A tryptophan, flanked by an arginine and a lysine, marked one edge of the site on this ASCH domain-containing protein from Rhodobacterales. The rest of the site combined a largely hydrophobic helix, short strands and several loops bearing acidic side chains. The binder was a nanobody, numbered here sequentially along its chain, as is the target. All structures and binding effects came from computer modelling, and none was measured.

Target sequence: MTNRHKMTFVNPTFHPGLNITVRHGDKWARLARIGDLIEIDGPEGVISAPVAGLLHCAEIADIPDGIMALEHDTDARNHTGLRRILDDIYGPTDSGLREVTVVFLTIE

Starting nanobody: DVQLQESGGGSVQAGGSLTLSCTASGLIYIIEGMGWYRQAPGKERELIATISSGGTTNYKDSVQGRFIITRDNTGDNTKSTVTLQMNRLKPEDTAVYYCNTQLKSSDKQTWGQGTRVTVSS

Modelled complex:
């Protein structure tokens, strides 16, 4: 079954082809499946982008460097920066591990 | 830990100009981007302009060339101000204008309370 999910992007600056967004926790890994549609608010209406993949990581360090490089925000493009951002938003974790989900999106 | 304060709304005749401001305060470096939405009576809220932390802008076609979004982080590392310069205003631009931001790598958003813009013919 193909589901539709709304995902927050305030300034969606996608390039054609494969894009990623890294999100805190496992929410997106539980809600979404490959082939589902992500609905994104854009200036010209809702953009629908298929989920091309999901990578659920128990720890930020488990994200491969090559995948991290696809993030357009230079502050979040490396493991140290992403951890600091998420620690500042959500507080430090009890375990020292920061769970994340990488959502792969295809943009035409 | 980010708060938004909007200002600058009001009434103007068609063809006139207004400048809206939105000041984000708190942990500014965690902001992915800031944007302006508007909602006319009886209509859905619509995204009209965005600016990324890196300065990339996007505009709805109906405001392209008339509205200019800029961001200024000068003076205070704990504040970031985004302005929306609205030129050649039309009665169709009458709406409540909302400032919005998203936190990096997060589903979290923050919204302003809205500022009313009325454009009379």
């Amino acid at each position: 079954m193909t589901n539709r999910h709304k995902m927050t992007f305030v300034n969606p600056t996608f390039h054609p082809g494969l894009n990623i967004t890294v999100r805190h926790g496992d929410k997106w890994a539980r809600l979404a499946r490959i082939g589902d549609l992500i609905e994104i608010d854009g200036p010209e209406g809702v953009i629908s982008a298929p989920v091309a993949g999901l990578l659920h990581c128990a720890e930020i360090a488990d994200i491969p460097d090559g995948i991290m490089a696809l993030e357009h925000d230079t502050d979040a493009r490396n493991h140290t920066g992403l951890r600091r951002i998420l620690d500042d938003i959500y507080g430090p974790t009890d375990s020292g591990l920061r769970e994340v989900t990488v959502v792969f999106l295809t943009i035409e | 830990d980010v708060q938004l304060q909007e200002s600058g709304g009001g009434s103007v005749q068609a063809g006139g100009s207004l400048t809206l401001s939105c000041t984000a305060s708190g942990l500014i470096y965690i902001i992915e981007g800031m944007g302006w939405y508007r909602q006319a009576p009886g209509k859905e809220r619509e995204l009209i302009a965005t600016i990324s932390s890196g300065g990339t802008t996007n505009y709805k076609d109906s405001v392209q060339g008339r509205f200019i979004i800029t961001r200024d982080n000068t003076g205070d590392n704990t504040k970031s101000t985004v302005t929306l310069q609205m030129n050649r205003l039309k009665p169709e631009d009458t709406a409540v204008y909302y400032c919005n931001t998203q936190l990096k790598s997060s589903d979290k958003q923050t919204w302003g309370q809205g500022t009313r813009v009325t454009v009379s013919s």

At the start, the binder's CDR3 stretched from the target's Thr8 loop to its Trp28, CDR1 lay along the helix carrying Ile85 and Ile89, and CDR2 met Asn11. Each round made replacements in the parent sequence, the best design up to that point, and was judged against it.

Round 1 combined Q102T, K104R and Q109K in CDR3. The binder's Gln102 had hydrogen-bonded to the target backbone at Thr8 and Val10, Lys104 had formed salt bridges with Asp73 and Asp75, and Gln109 had rested against Thr8. The variant was predicted to bind far worse. It could not be placed reliably on the target, so its contacts were unknown. Threonine may have been too short to reach the backbone, though any of the replacements could have contributed.

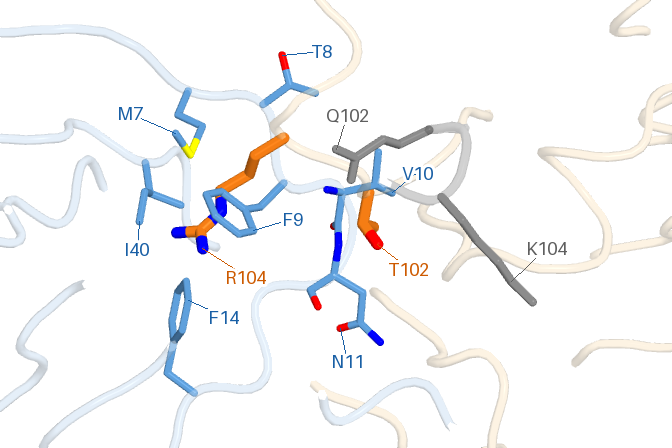
K104R and Q102T overlaid on the parent's pose near target Thr8, Phe9 and Val10, with old side chains gray, new ones orange and target residues blue. Each close-up shows one of several predicted models, with close polar atoms joined by dashes; the discussion ignores those that don't recur across predictions.

Round 2 tried S53Q, Q102G and S105K. Ser53 in CDR2 had only grazed the target's Asp73, Gln102 had held the Thr8 loop, and Ser105 in CDR3 had made a backbone-to-backbone hydrogen bond with His24. Predicted affinity decreased, and no dependable pose emerged. Loss of the glutamine was again a plausible but unisolated cause.

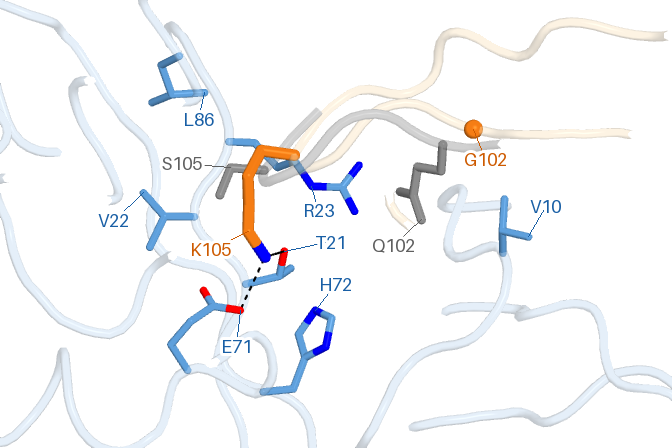
S105K and Q102G with target Val10, Val22, Arg23 and Glu71.

Round 3 brought Y59V, S106G and D107L. Tyr59 in CDR2 had brushed the target's Pro43 and Glu44. In CDR3, Ser106 had hydrogen-bonded to Tyr90, while Asp107 had salt-bridged Arg23 and Lys27 and hydrogen-bonded to Trp28. The result was a large predicted loss, with the binding mode unresolved. Neither glycine nor leucine can supply those polar side-chain bonds, which may explain it.

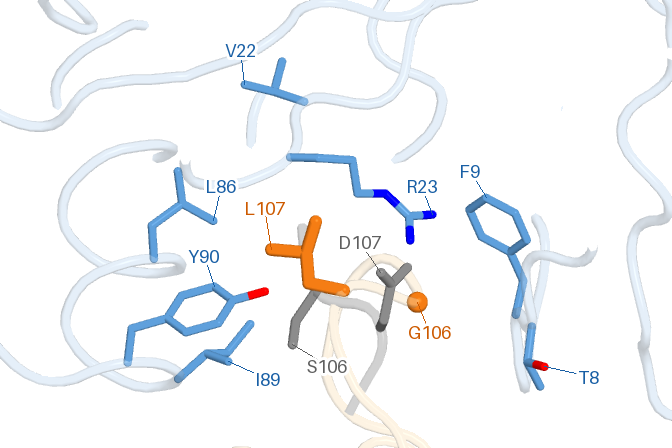
D107L and S106G with target Arg23, Ile89 and Tyr90.

Round 4 joined L27I, S105R and D107Y. Leu27 in CDR1 had leaned on the target's Asp88, Ser105 had paired with the His24 backbone, and Asp107 had engaged the basic patch. This design ranked lower and had no trustworthy pose. Removing the negative charge was one candidate explanation.

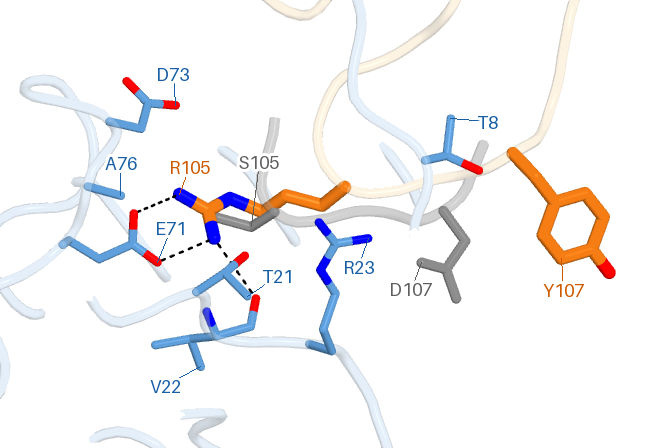
S105R and D107Y with target Val22, Arg23, Glu71 and Asp73.

Round 5 made D107A alone, trimming the side chain that had linked the target's Arg23, Lys27 and Trp28. It was expected to reduce affinity sharply, and the complex became uncertain. As a single replacement, it pointed directly to the aspartate, whose carboxylate probably anchored CDR3 by pairing with the positive charges and the indole NH.

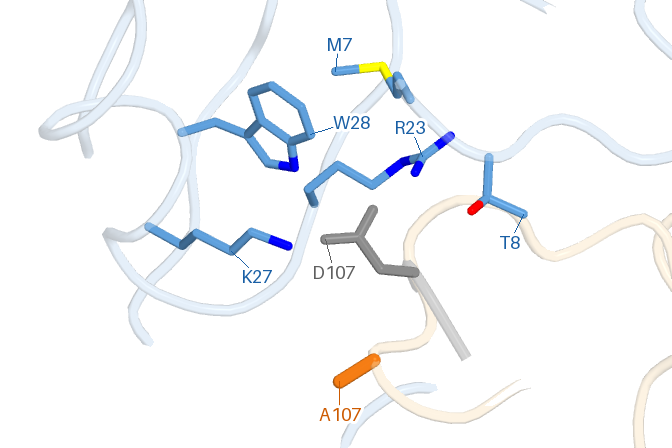
D107A superimposed on the parent's pose beside target Arg23, Lys27 and Trp28.

Round 6 tested L103S, at a CDR3 leucine that had lain against the target's Ile89. Predicted affinity fell steeply, and no convincing arrangement was found. A small polar serine presumably could not cover that hydrophobic surface.

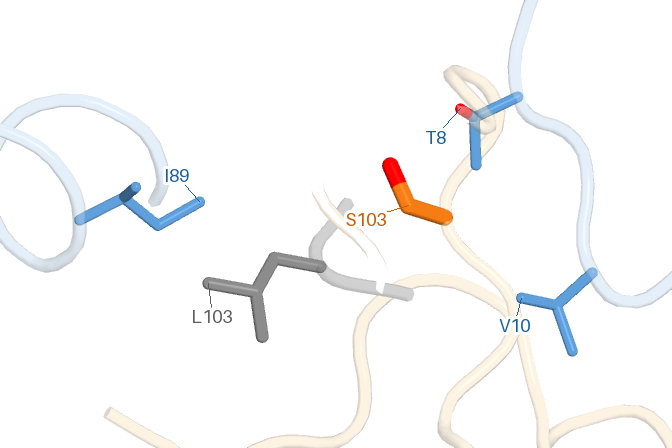
L103S mapped onto the parent's pose near target Thr8, Val10 and Ile89.

Round 7 introduced S106W, where the serine had touched and hydrogen-bonded to the target's Tyr90. The variant was predicted to bind worse. Its placement was unreliable, but an indole may simply have been too bulky for this part of the loop.

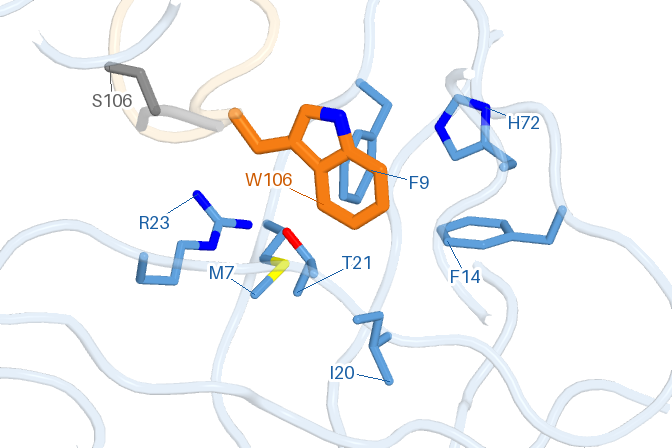
S106W with target Phe9, Phe14, Ile20 and Arg23.

Round 8 paired E32Y with D107L. Glu32 in CDR1 had hydrogen-bonded to the target's His72 while sitting near the like charges of Glu71 and Asp73, and Asp107 had bound Arg23, Lys27 and Trp28. The pair ranked far lower, without a settled pose. Losing Asp107 could have accounted for this, leaving the tyrosine's effect unknown.

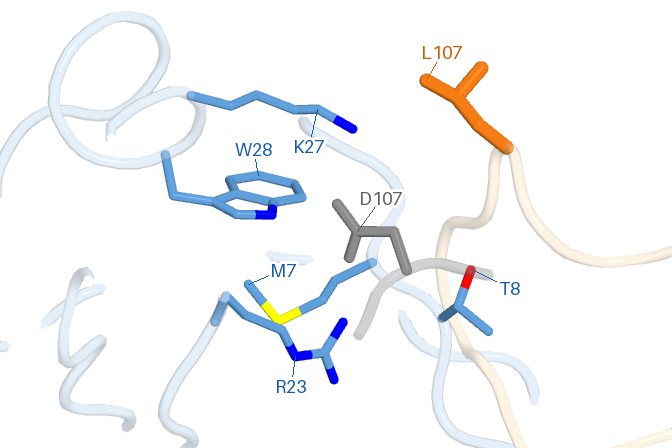
D107L overlaid on the parent's pose beside target Arg23, Lys27 and Trp28.

Round 9 combined Y29D, I51P and Y59F. Tyr29 in CDR1 had lain against the target's Ile85 and Asp88, hydrogen-bonding to Asp88 and the Arg84 backbone. In CDR2, Ile51 had only marginal contact with Asn11, as did Tyr59 with Pro43 and Glu44. A large loss was predicted, and the pose was indeterminate. Aspartate might have been repelled by Asp88, or proline might have distorted the binder's strand.

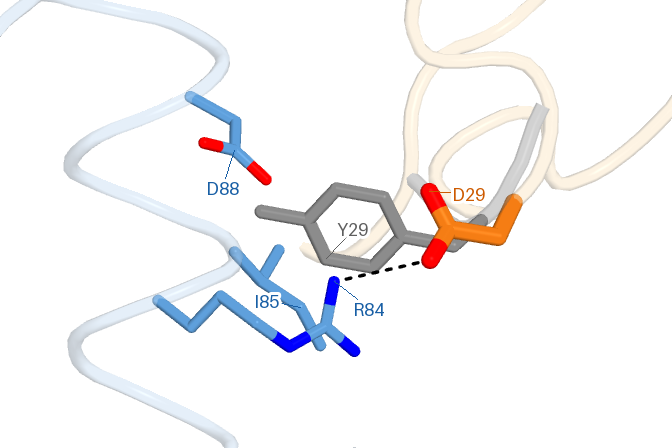
Y29D with target Arg84, Ile85 and Asp88.

Round 10 made S105V and S106M, replacing the serines that had bonded to the target's His24 backbone and Tyr90. Binding was predicted to be much worse, and no contacts could be assigned. Methionine, like tryptophan, may have crowded position 106, while a beta-branched valine may have suited the loop poorly.

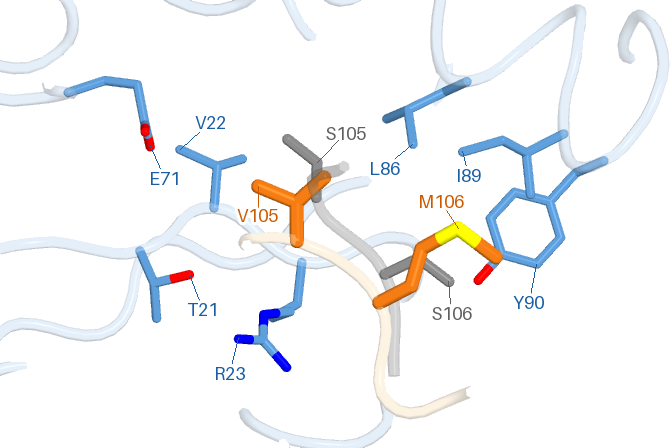
S105V and S106M laid over the parent's pose near target Val22, Arg23, Leu86 and Tyr90.

Round 11 tried S105D, at the serine whose backbone had paired with the target's His24. Predicted affinity decreased. The aspartate touched Leu82 and sat near the like-charged Glu71, and the His24 bond disappeared. The binder's Ser106 also lost its bond to Tyr90, though Lys108 gained one to the Ile89 backbone. A negative charge between a leucine and a glutamate was probably unfavorable. The starting design remained the parent sequence.

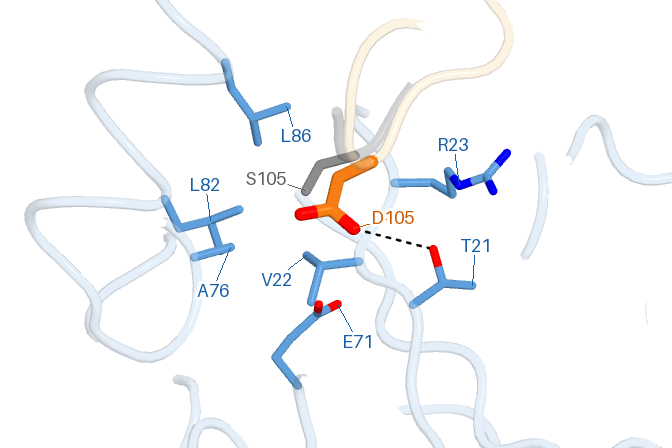
S105D with target Val22, Glu71, Leu82 and Leu86.

Round 12 tried S105F, at the same serine paired with the target's His24. This replacement was expected to enhance affinity. The backbone bond survived, and the ring nestled among Val22, Glu71, Ala76, Leu82, Ile85 and Leu86. It appeared to fill a mostly hydrophobic pocket that serine had left empty, one that charged residues would suit poorly and valine might be too short to fill. S105F entered the parent sequence.

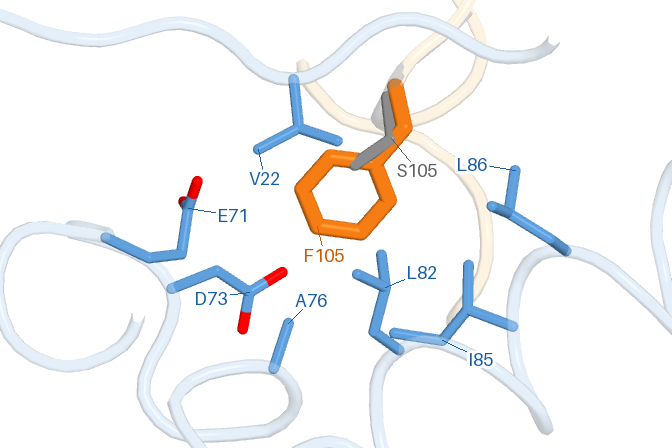
S105F with target Val22, Ala76, Leu82, Ile85 and Leu86.

Round 13 made E32D, shortening a CDR1 glutamate that now lay close to the target's Asp73. The variant ranked higher. Asp32 had no persistent target contact, and nearby the binder's Asn58 picked up Pro43 while Leu47 lost Gly42. Drawing the charge back from Asp73 may have eased repulsion. E32D was carried forward.

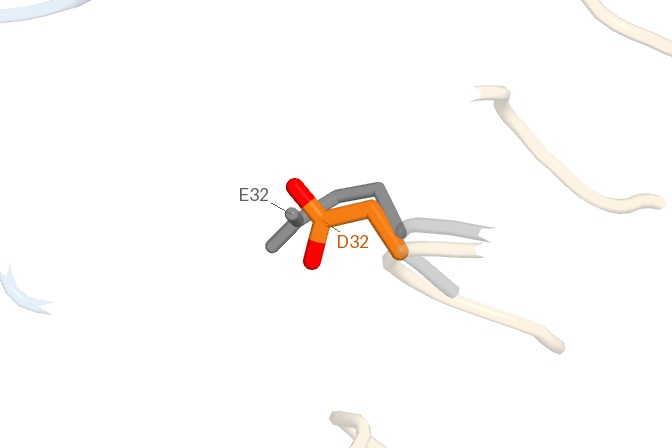
E32D, with no target residue near enough to be drawn.

Round 14 combined N58K, L103Y and S106T. Asn58 in CDR2 had touched the target's Pro43, Leu103 had covered Ile89, and Ser106 had hydrogen-bonded to Tyr90. Together they gave a predicted gain. Lys58 lay along Pro43 and Glu44, Tyr103 kept the Ile89 contact, and Thr106 rested on Tyr90 while bonding through its backbone to Arg23. The binder's Thr50 gained a backbone bond with Asn11, and Lys60 lost its bond to Pro43. Lysine plausibly suited the acidic loop, tyrosine preserved hydrophobic bulk and threonine stayed compact, but none could be credited alone. All three joined the parent sequence.

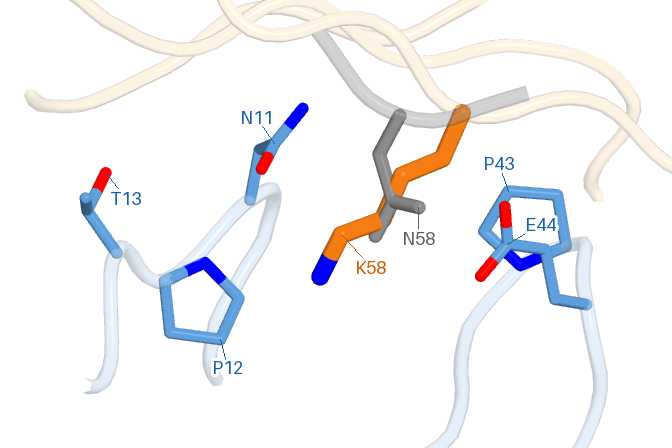
N58K with target Asn11, Pro12, Pro43 and Glu44.

Round 15 tested L27G, removing the CDR1 side chain that had leaned on the target's Asp88. Predicted affinity was essentially unchanged. Gly27 made no lasting contact, and the binder's Tyr29 traded its packing against Ile85 for Asp88. The leucine apparently contributed little, or the shift compensated for it. The parent sequence kept Leu27.

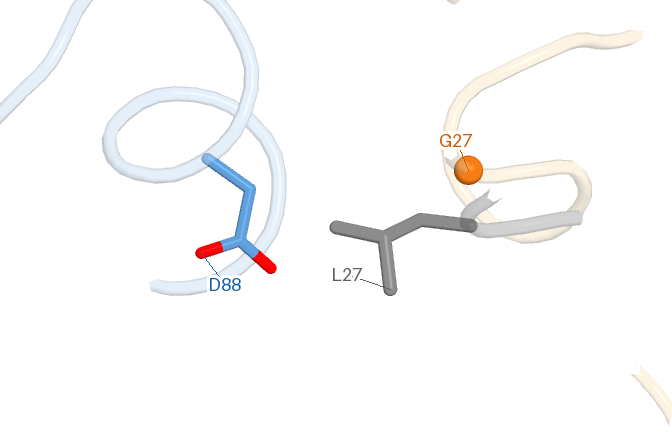
L27G with target Asp88.

Round 16 paired Y59L with N100Q. Tyr59 in CDR2 had skimmed the target's Pro43 and Glu44, and Asn100 at the base of CDR3 had skimmed Val10. The variant was predicted to bind better. Both new residues stayed peripheral. The binder's Gln102 gained a hydrogen bond to Thr8 but released Val10, Lys104 stopped packing against Asp73, and Asp32 came near Asp73. These contacts did not clearly explain the gain. Both replacements were kept.

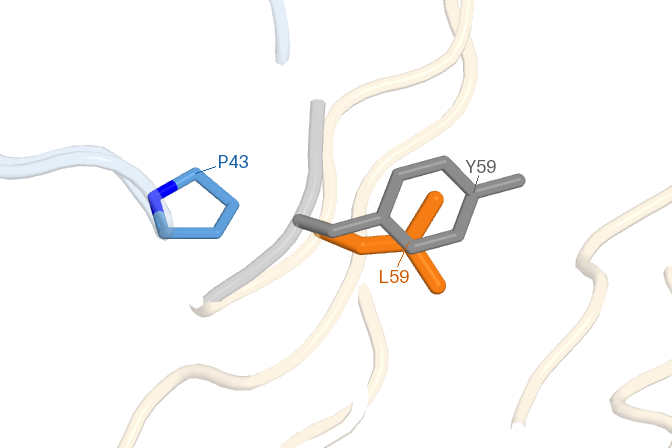
Y59L with target Pro43.

That variant was the best overall, carrying E32D, N58K, Y59L, N100Q, L103Y, S105F and S106T. It was predicted to bind far better than the start, with a confidently modelled interface.

Final nanobody: DVQLQESGGGSVQAGGSLTLSCTASGLIYIIDGMGWYRQAPGKERELIATISSGGTTKLKDSVQGRFIITRDNTGDNTKSTVTLQMNRLKPEDTAVYYCQTQYKFTDKQTWGQGTRVTVSS

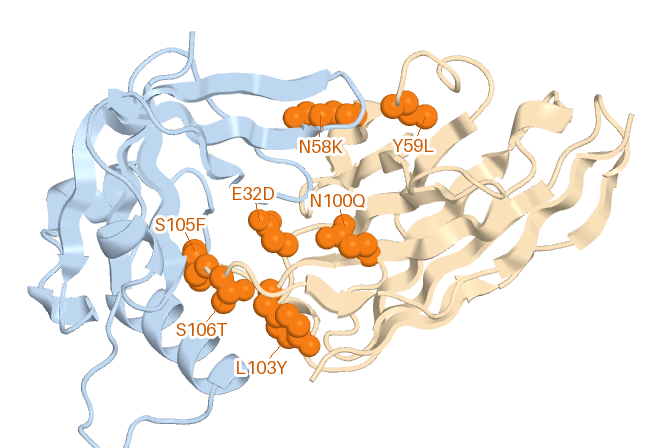
The final complex, with the target pale blue, the binder pale orange and side chains that differ from the start as orange spheres.

The predictions favored an interface centered on CDR3. Binder position 107 called for aspartate against the target's Arg23, Lys27 and Trp28. Position 105 did best with phenylalanine in the pocket lined by Val22, Ala76, Leu82, Ile85 and Leu86, keeping its backbone bond to His24. Position 103 suited a sizeable side chain, leucine or tyrosine, over Ile89, and position 106 a small hydroxyl-bearing one beside Tyr90.

Around this core, the favored design retained Gln102 at the target's Thr8, Lys104 at Asp75, Tyr29 along the helix and CDR2 hydrogen bonds to Asn11, and it placed Lys58 beside Pro43 and Glu44. None of these was tested alone. Aspartate was preferred to glutamate at binder position 32, near the target's Asp73, while position 27 tolerated losing its side chain. The predictions argued against removing the charge at 107, putting an acid at 105, shrinking 103 to serine or adding a bulky residue at 106.